A histidine sits on one helix of the binding site in odorant binding protein 23 from Pentatominae, a subfamily of stink bugs. Able both to hydrogen bond and to lie against greasy side chains, it suited a site that mixed aromatic, aliphatic and charged residues.

The target sequence: MMDDYIWVFLWPVFGLLQNEVYGAEEIGECMNITNDLSTFSRCCRLPELELSEEKKAIAESCHRATIADQPVPFTEEEEEEMYECFQECYLNATNWLNADLKPDENVIIAEYNEELKNFPQWKESIIRTVQTCIANDYTKPEAKCKSGAFQFGNCLERNMFLNCPEDSWQGTDEICVNTKRTFEKCMINSNKY

The starting design, a 63-residue minibinder with three helices: FFFFYIFFLVKARKELIKKQKKEFGDNMTEEQYKEIKKKYNEKFEKIAKSGDLFEEIEKILKE

Computed backbone of the complex, before any changes:
Amino acid sequence: MMDDYIWVFLWPVFGLLQNEVYGAEEIGECMNITNDLSTFSRCCRLPELELSEEKKAIAESCHRATIADQPVPFTEEEEEEMYECFQECYLNATNWLNADLKPDENVIIAEYNEELKNFPQWKESIIRTVQTCIANDYTKPEAKCKSGAFQFGNCLERNMFLNCPEDSWQGTDEICVNTKRTFEKCMINSNKY
Amino acid sequence: FFFFYIFFLVKARKELIKKQKKEFGDNMTEEQYKEIKKKYNEKFEKIAKSGDLFEEIEKILKE
């Protein structure tokens, strides 16, 4: 098994990979940065939120159904499928997906508005982030779990970072400046397609 | 934002498994993977209960 299996790091790029698309590798490299919550939180201060017991139960149920109670995956493809199906389970159970397995903008924004009711500085950023990400079609008809929930999550992460409210941004650190520059490059390349 | 934290837990698991595969190379046995999986499942449950998600995720990524 290859230690540097780039398929995982190029997942968004692979979904966009076409002969006429030159910026595909840059998009995959942007995804590598999103693997590190500590970098995100260092640069963009996340709001302190109350944890919903209902959502904890959903997350635990989905984790059992797709990961904990399932056979050990030995291939990268099996691991990716496992994570895809976990995220899709969560999105389905929270009604974030409609019948076409696409994100439901109204449900998602309503949930964010409730969660962020004490953090109004995030309101415009969240709306912009959600609207940007629902414009993409991540569905995969040939996959076991077809919604592309994991890729939608990656999009939300990148755009929340870029849309971080000014008073939550603390990114004087070189890592934060470089991460922001990389994501801005990725957005420019995505817009050309 | 609760979705966002759950998403990061899954990504932290992916990175730990990738790191462990590098450390074992081609030698990771099914039993070793089950042990890692068990530890992560226990951490996932603990983090979901505690509400201290940021600090716990950072610990997972550093291990």

A script chose the mutations, all in the binder, and each design was compared with the best so far, called the baseline. Every structure and outcome here came from computer prediction, not from an assay.

The first design changed Lys14 to Phe, Lys34 to Leu and Phe44 to Met. In helix 1, Lys14 had rested on the target's Tyr83; in helix 2, Lys34 had met its Val72, and Phe44 its Ala59, His63 and Phe86. The variant was predicted to be a compromised binder. It could not be placed reliably on the target, and no one mutation could be blamed.

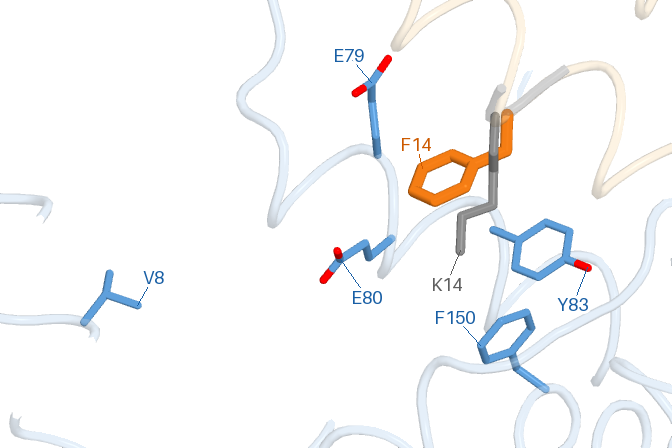
Lys14 to Phe near the target's Glu79, Glu80 and Tyr83, with the old side chain gray, the new one orange and target residues blue. Dashes in these pictures mark polar contacts in a single prediction; the text counts only contacts that most of the models share.

Next came Phe1 to Met. This N-terminal ring had filled a greasy pocket that included the target's Leu46, Pro47, Leu49, Tyr112, Leu116, Ile126 and Met160. The modelled complex bound about as tightly as the baseline. Methionine lost Tyr112, Trp122 and Ile126 but kept the other contacts and a backbone hydrogen bond to the target's Glu115, so a flexible hydrophobe seemed sufficient. The baseline stayed.

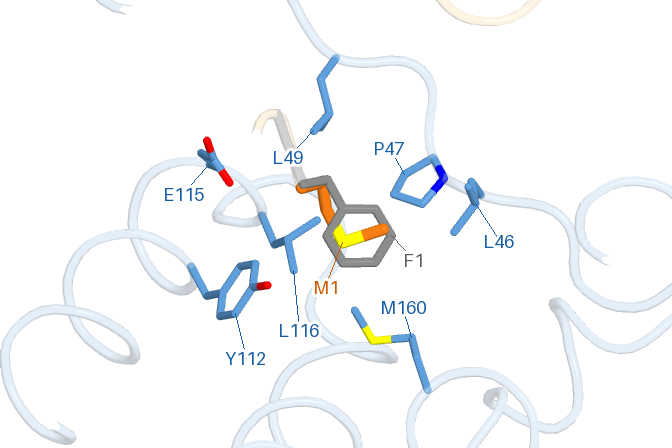
Phe1 to Met among the target's Pro47, Leu49, Leu116 and Met160.

Another design paired Lys14 to Tyr with Tyr33 to Met. Besides Lys14's contact with the target's Tyr83, this involved helix 2, where Tyr33 had lain against the target's Val72 and Pro73 and hydrogen bonded to its Glu79. The short version: likely worse binding. The geometry was uncertain, but methionine has no hydroxyl to offer Glu79, and losing a positive charge near target glutamates may also have hurt.

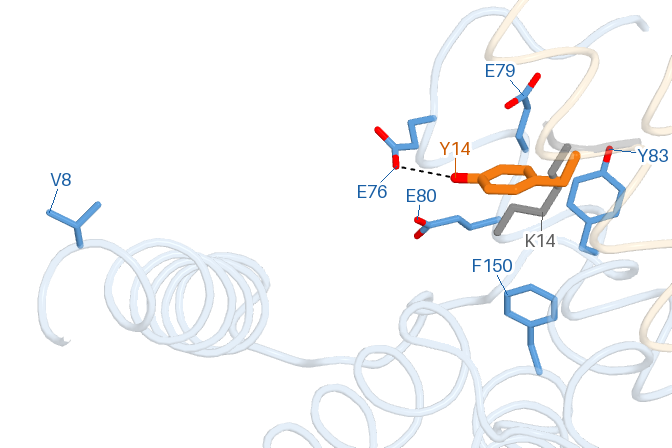
Lys14 to Tyr beside the target's Glu79, Glu80 and Tyr83.

Arg13 to Gln altered a helix 1 residue that had leaned on the target's Ile67 and Tyr83. Swapped into the baseline, it made little difference to predicted binding. Glutamine only grazed those residues and His63, while the binder's Lys37 and Asn41 found extra contacts nearby, perhaps compensating. It was not adopted.

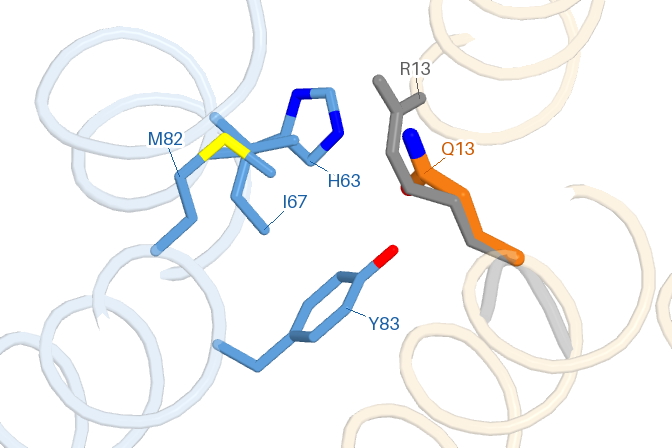
Arg13 to Gln near the target's His63, Ile67 and Tyr83.

Ile6 to Ser, Glu30 to Leu and Lys49 to Arg arrived together. Ile6 had sat against the target's Ala59 and Phe86, Glu30 had touched its Phe74, and Lys49 had made a backbone hydrogen bond with its Lys56. This variant behaved as a weaker binder in the prediction, with no dependable placement. A small polar serine on a hydrophobic patch was a plausible culprit, though it was not tested alone.

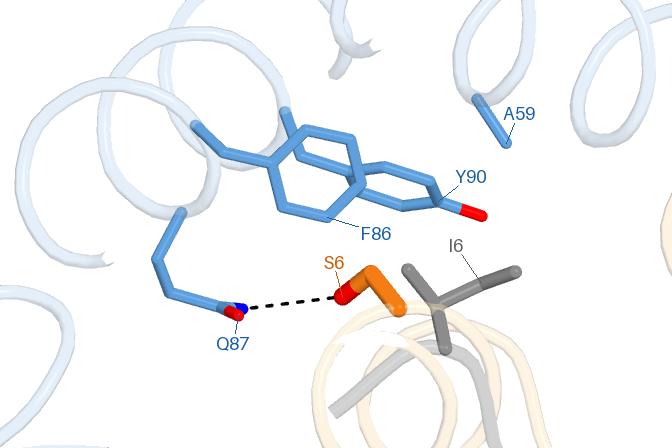
Ile6 to Ser facing the target's Ala59, Phe86 and Tyr90.

Lys49 to Arg was then combined with Phe8 to Thr. Phe8, in helix 1, had spread across the target's Asp36, Leu37, Phe40 and Glu157. The complex was expected to bind about as tightly as the baseline, which was retained. Thr8 reached only Leu37, while Arg49 kept the backbone bond and added a salt bridge to the target's Glu60. A loss and a gain may have cancelled, or neither mattered much.

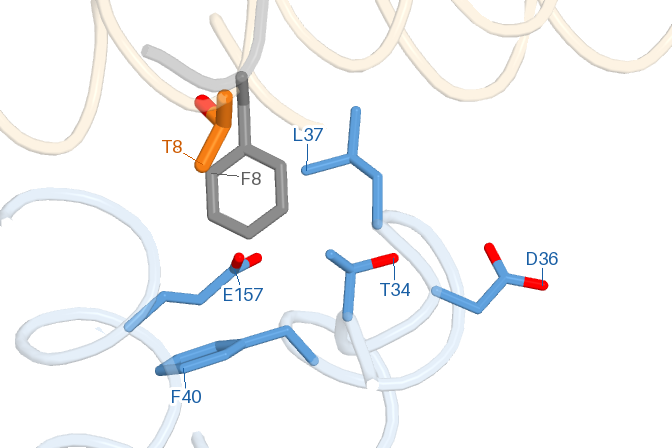
Phe8 to Thr beside the target's Leu37, Phe40 and Glu157.

Tyr33 to Ile and Phe44 to His replaced the helix 2 rings facing the target's Val72, Pro73 and Glu79, and its Ala59, His63 and Phe86, respectively. In brief, binding was likely worse. No trustworthy complex emerged. Isoleucine cannot supply tyrosine's hydrogen bond and histidine is more polar than phenylalanine, so either could have contributed.

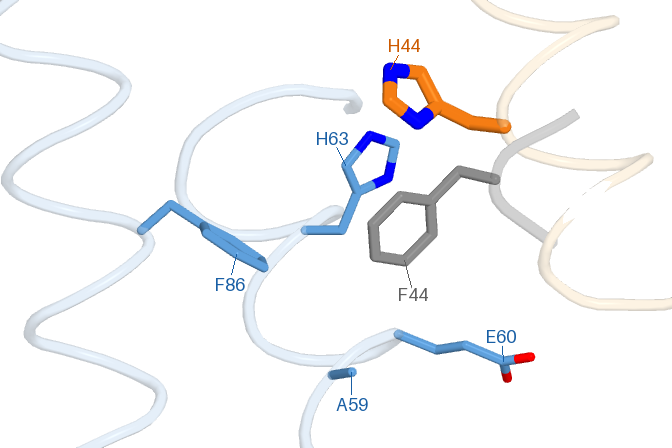
Phe44 to His, laid onto the earlier design's pose, with the target's Ala59, His63 and Phe86.

Glu45 to Gly removed a helix 2 carboxylate that had sat close to the like-charged Glu60 of the target. The swap left predicted binding essentially unaltered. Glycine made no lasting contact, and the binder shifted position. Any relief of repulsion may have been offset by glycine's poor fit in helices. The baseline stood.

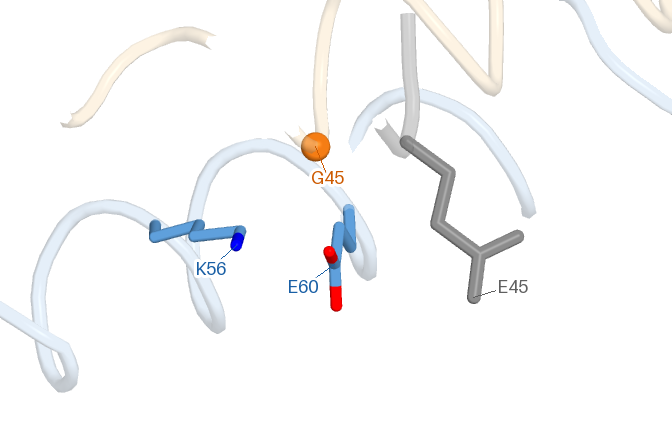
Glu45 to Gly near the target's Lys56 and Glu60.

Lys11 to Tyr came with Tyr33 to Leu, again removing the Tyr33 hydroxyl from the target's Glu79. Lys11, in helix 1, had hydrogen bonded to the target's Thr34, lain along its Phe150 and formed a salt bridge with its Glu157. The variant was modelled as a severely compromised binder. Its placement was unresolved, but giving up polar links on both helices at once was a reasonable explanation.

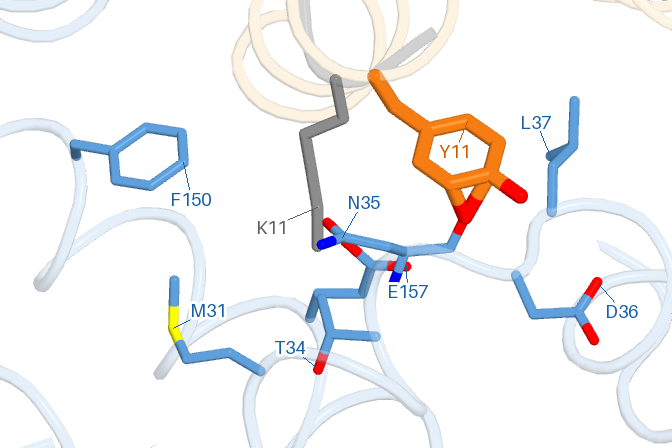
Lys11 to Tyr among the target's Thr34, Phe150 and Glu157.

Phe1 to His revisited the greasy pocket, alongside Ile17 to Lys, at a helix 1 position that had only brushed the target's Glu79 and Tyr83. The complex was predicted to bind far less tightly than the baseline, and no convincing structure was found. Since methionine had been tolerated at position 1, histidine's polarity looked more suspect than its size, although Lys17 could have shared the blame.

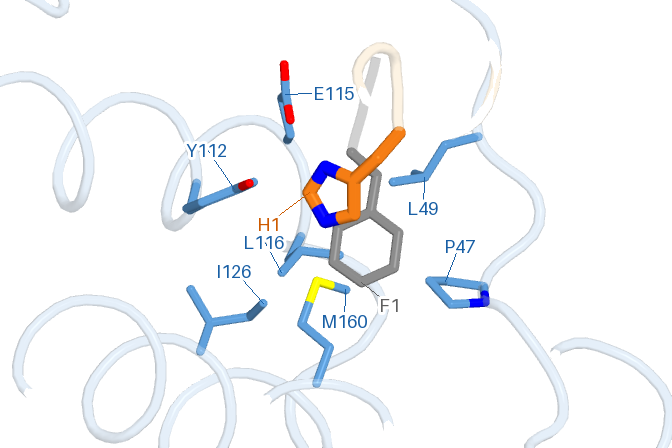
Phe1 to His with the target's Leu49, Tyr112, Leu116 and Met160.

Phe3 to Ala and Phe44 to Thr removed large rings from helices 1 and 2. Phe3 had nestled among the target's Tyr90, Leu91, Trp96, Gly153 and Leu156, and Phe44 against its Ala59, His63 and Phe86. The verdict was likely worse binding. Lost hydrophobic contact was a plausible cause, but with no reliable structure, this design could not show which ring mattered.

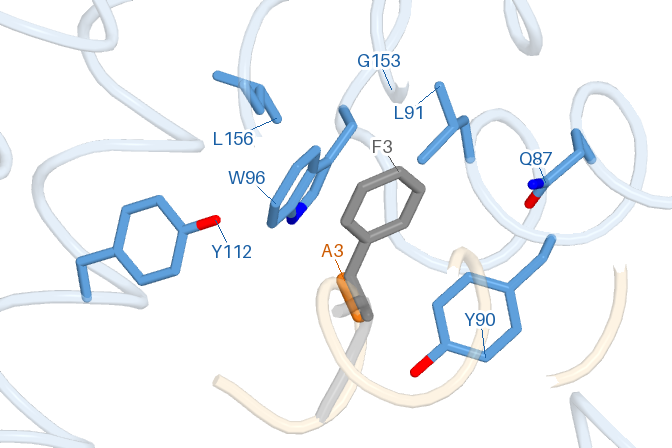
Phe3 to Ala facing the target's Tyr90, Leu91, Trp96 and Leu156.

Phe2 to Gly and Phe4 to Leu trimmed the start of helix 1. Phe2 had touched the target's Leu51, Lys55, Lys56 and Tyr90, and Phe4 its Phe40, Leu46, Glu157 and Met160. Swapped in together, they boosted predicted binding. Gly2 made only glancing contacts and Leu4 lost Phe40, but the binder's Ile6 now reached the target's Leu51 and Tyr90. Less crowding may have let the helix settle more snugly. This became the baseline.

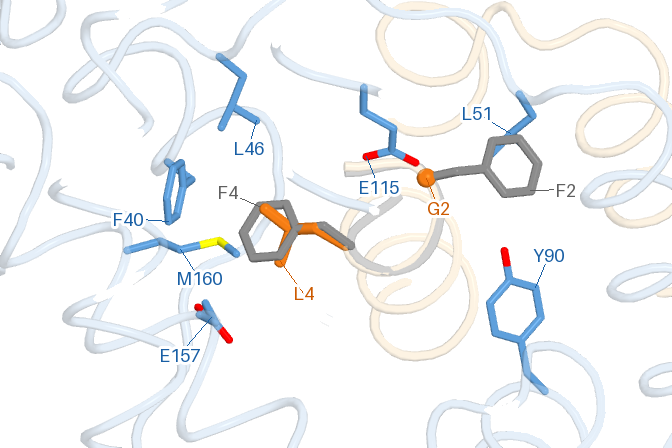
Phe4 to Leu and Phe2 to Gly near the target's Leu46, Leu51, Tyr90 and Met160.

Phe3 to Ala was then tried alone, taking the ring out of the pocket around the target's Trp96. The variant behaved as the new baseline's equal in the prediction and was not adopted. Alanine kept only the Trp96 contact, so the ring seemed dispensable here. That cast suspicion on Phe44 to Thr in the earlier pairing, though the background had since changed.

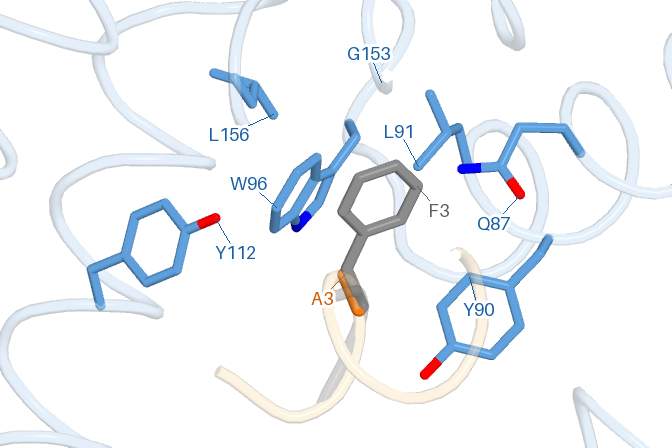
Phe3 to Ala with the target's Tyr90, Trp96 and Gly153.

Ala48 to Val enlarged a helix 2 residue that had just skimmed the target's Lys56. The computed complex bound far more tightly than the baseline. Valine pressed against the target's Lys56, Ala59 and Glu60, probably filling a gap, since even charged residues offer nonpolar stems. The gain came despite the loss of a salt bridge between the binder's Glu45 and the target's Arg64. Val48 was carried forward.

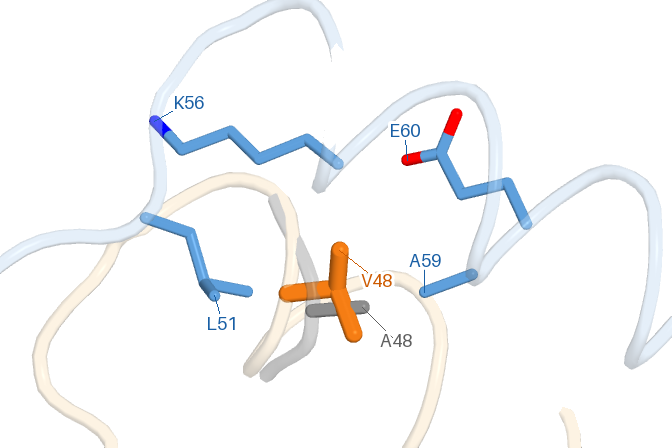
Ala48 to Val beside the target's Lys56, Ala59 and Glu60.

Phe1 to Met and Arg13 to Gln returned as a pair. In this baseline, Phe1 still filled its pocket and Arg13 rested on the target's Tyr83. The short version: likely better binding. Met1 held the target's Pro47, Leu49, Leu116 and Met160, while Gln13 hydrogen bonded to its His63, a bond the binder's Asn41 gave up. These contacts did not clearly explain why two previously neutral mutations helped; the pairing or the altered background may have mattered. Both joined the baseline.

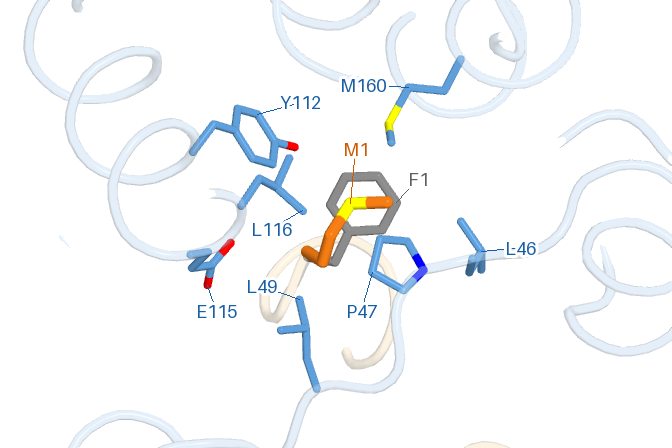
Phe1 to Met near the target's Pro47, Leu49, Glu115 and Leu116.

Phe8 to Tyr, Glu30 to Lys and Glu45 to Pro followed. Phe8 had covered a patch including the target's Leu37, Phe40 and Glu157, Glu30 had touched its Val72, and Glu45 had been just within reach of its Glu60. Together the swaps greatly impaired predicted binding. Tyr8 added a hydrogen bond to Glu157, Lys30 met the target's Phe74, and Pro45 stayed marginal, while the binder's Leu4 and Lys49 each lost a partner. Such modest changes hardly accounted for the drop, but proline may have strained helix 2.

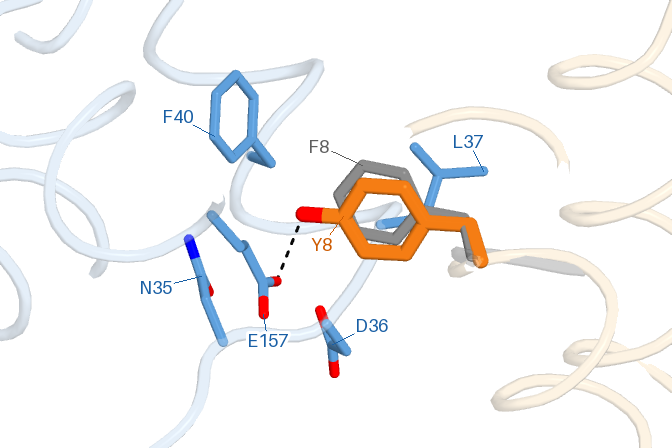
Phe8 to Tyr against the target's Asp36, Leu37, Phe40 and Glu157.

Phe3 to Ala was also combined with Glu45 to Phe and Phe54 to Leu. Phe3 had occupied the target's Trp96 pocket, Glu45 had hovered by its Glu60, and Phe54, in helix 3, had met its Leu37 and Ser41. The variant was predicted to be an improved binder. Ala3 kept Trp96, Leu54 touched the target's Leu37 and Leu46, and Phe45 lay across its Glu60, His63, Arg64 and Ala68. That new surface was an appealing explanation, but no design isolated it. All three mutations were kept.

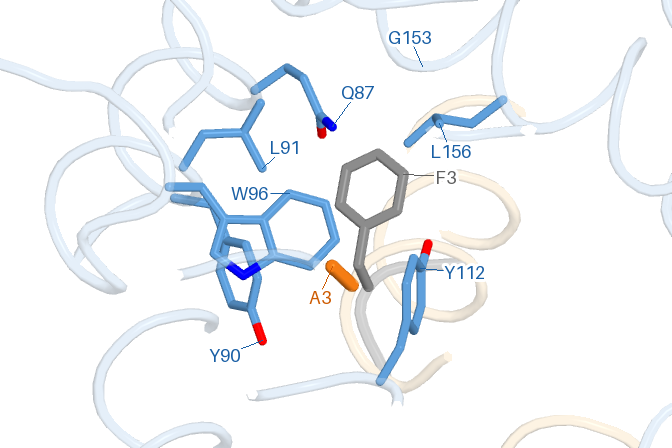
Phe3 to Ala opposite the target's Leu91, Trp96 and Leu156.

That design was the best overall, with a confidently modelled interface and far better predicted binding than the start. It carried Met1, Gly2, Ala3, Leu4, Gln13, Phe45, Val48 and Leu54.

Its sequence: MGALYIFFLVKAQKELIKKQKKEFGDNMTEEQYKEIKKKYNEKFFKIVKSGDLLEEIEKILKE

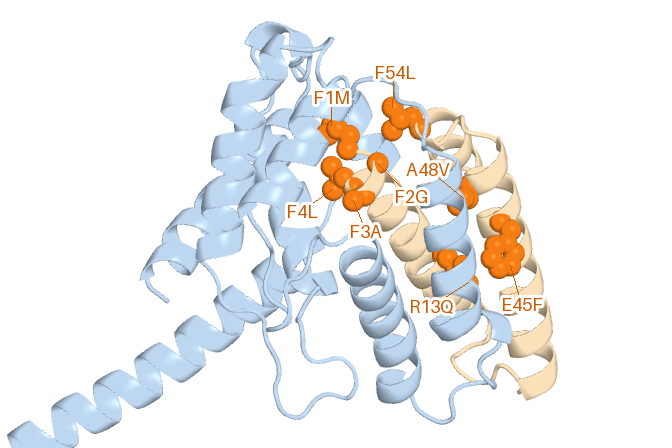
The final complex, with the target pale blue, the binder pale orange and side chains that differ from the start as orange spheres.

For this target, the predictions favored a hydrophobic but uncrowded start to helix 1: Met or Phe at position 1, with room for smaller residues at positions 2 to 4. The best design kept Ile6 against the target's Phe86 and Tyr90, and the never-mutated Phe7 against its Phe150. On helix 2, they favored nonpolar cover for the target helix bearing His63. Val48 was the clearest single gain, with Phe44 retained and Phe45 a probable contributor. Leucine at position 54 suited the target's Leu37 and Leu46.

The favored polar links ran from the binder's Lys11 to the target's Glu157, Tyr33 to Glu79, Lys14 to Glu80 and Gln13 to His63. Every design that replaced Lys11, Lys14, Tyr33 or Phe44 fared worse, as did those with His1, Ser6 or Pro45. Those mutations always came with others, so the predictions argued for avoiding them without establishing any one as the cause.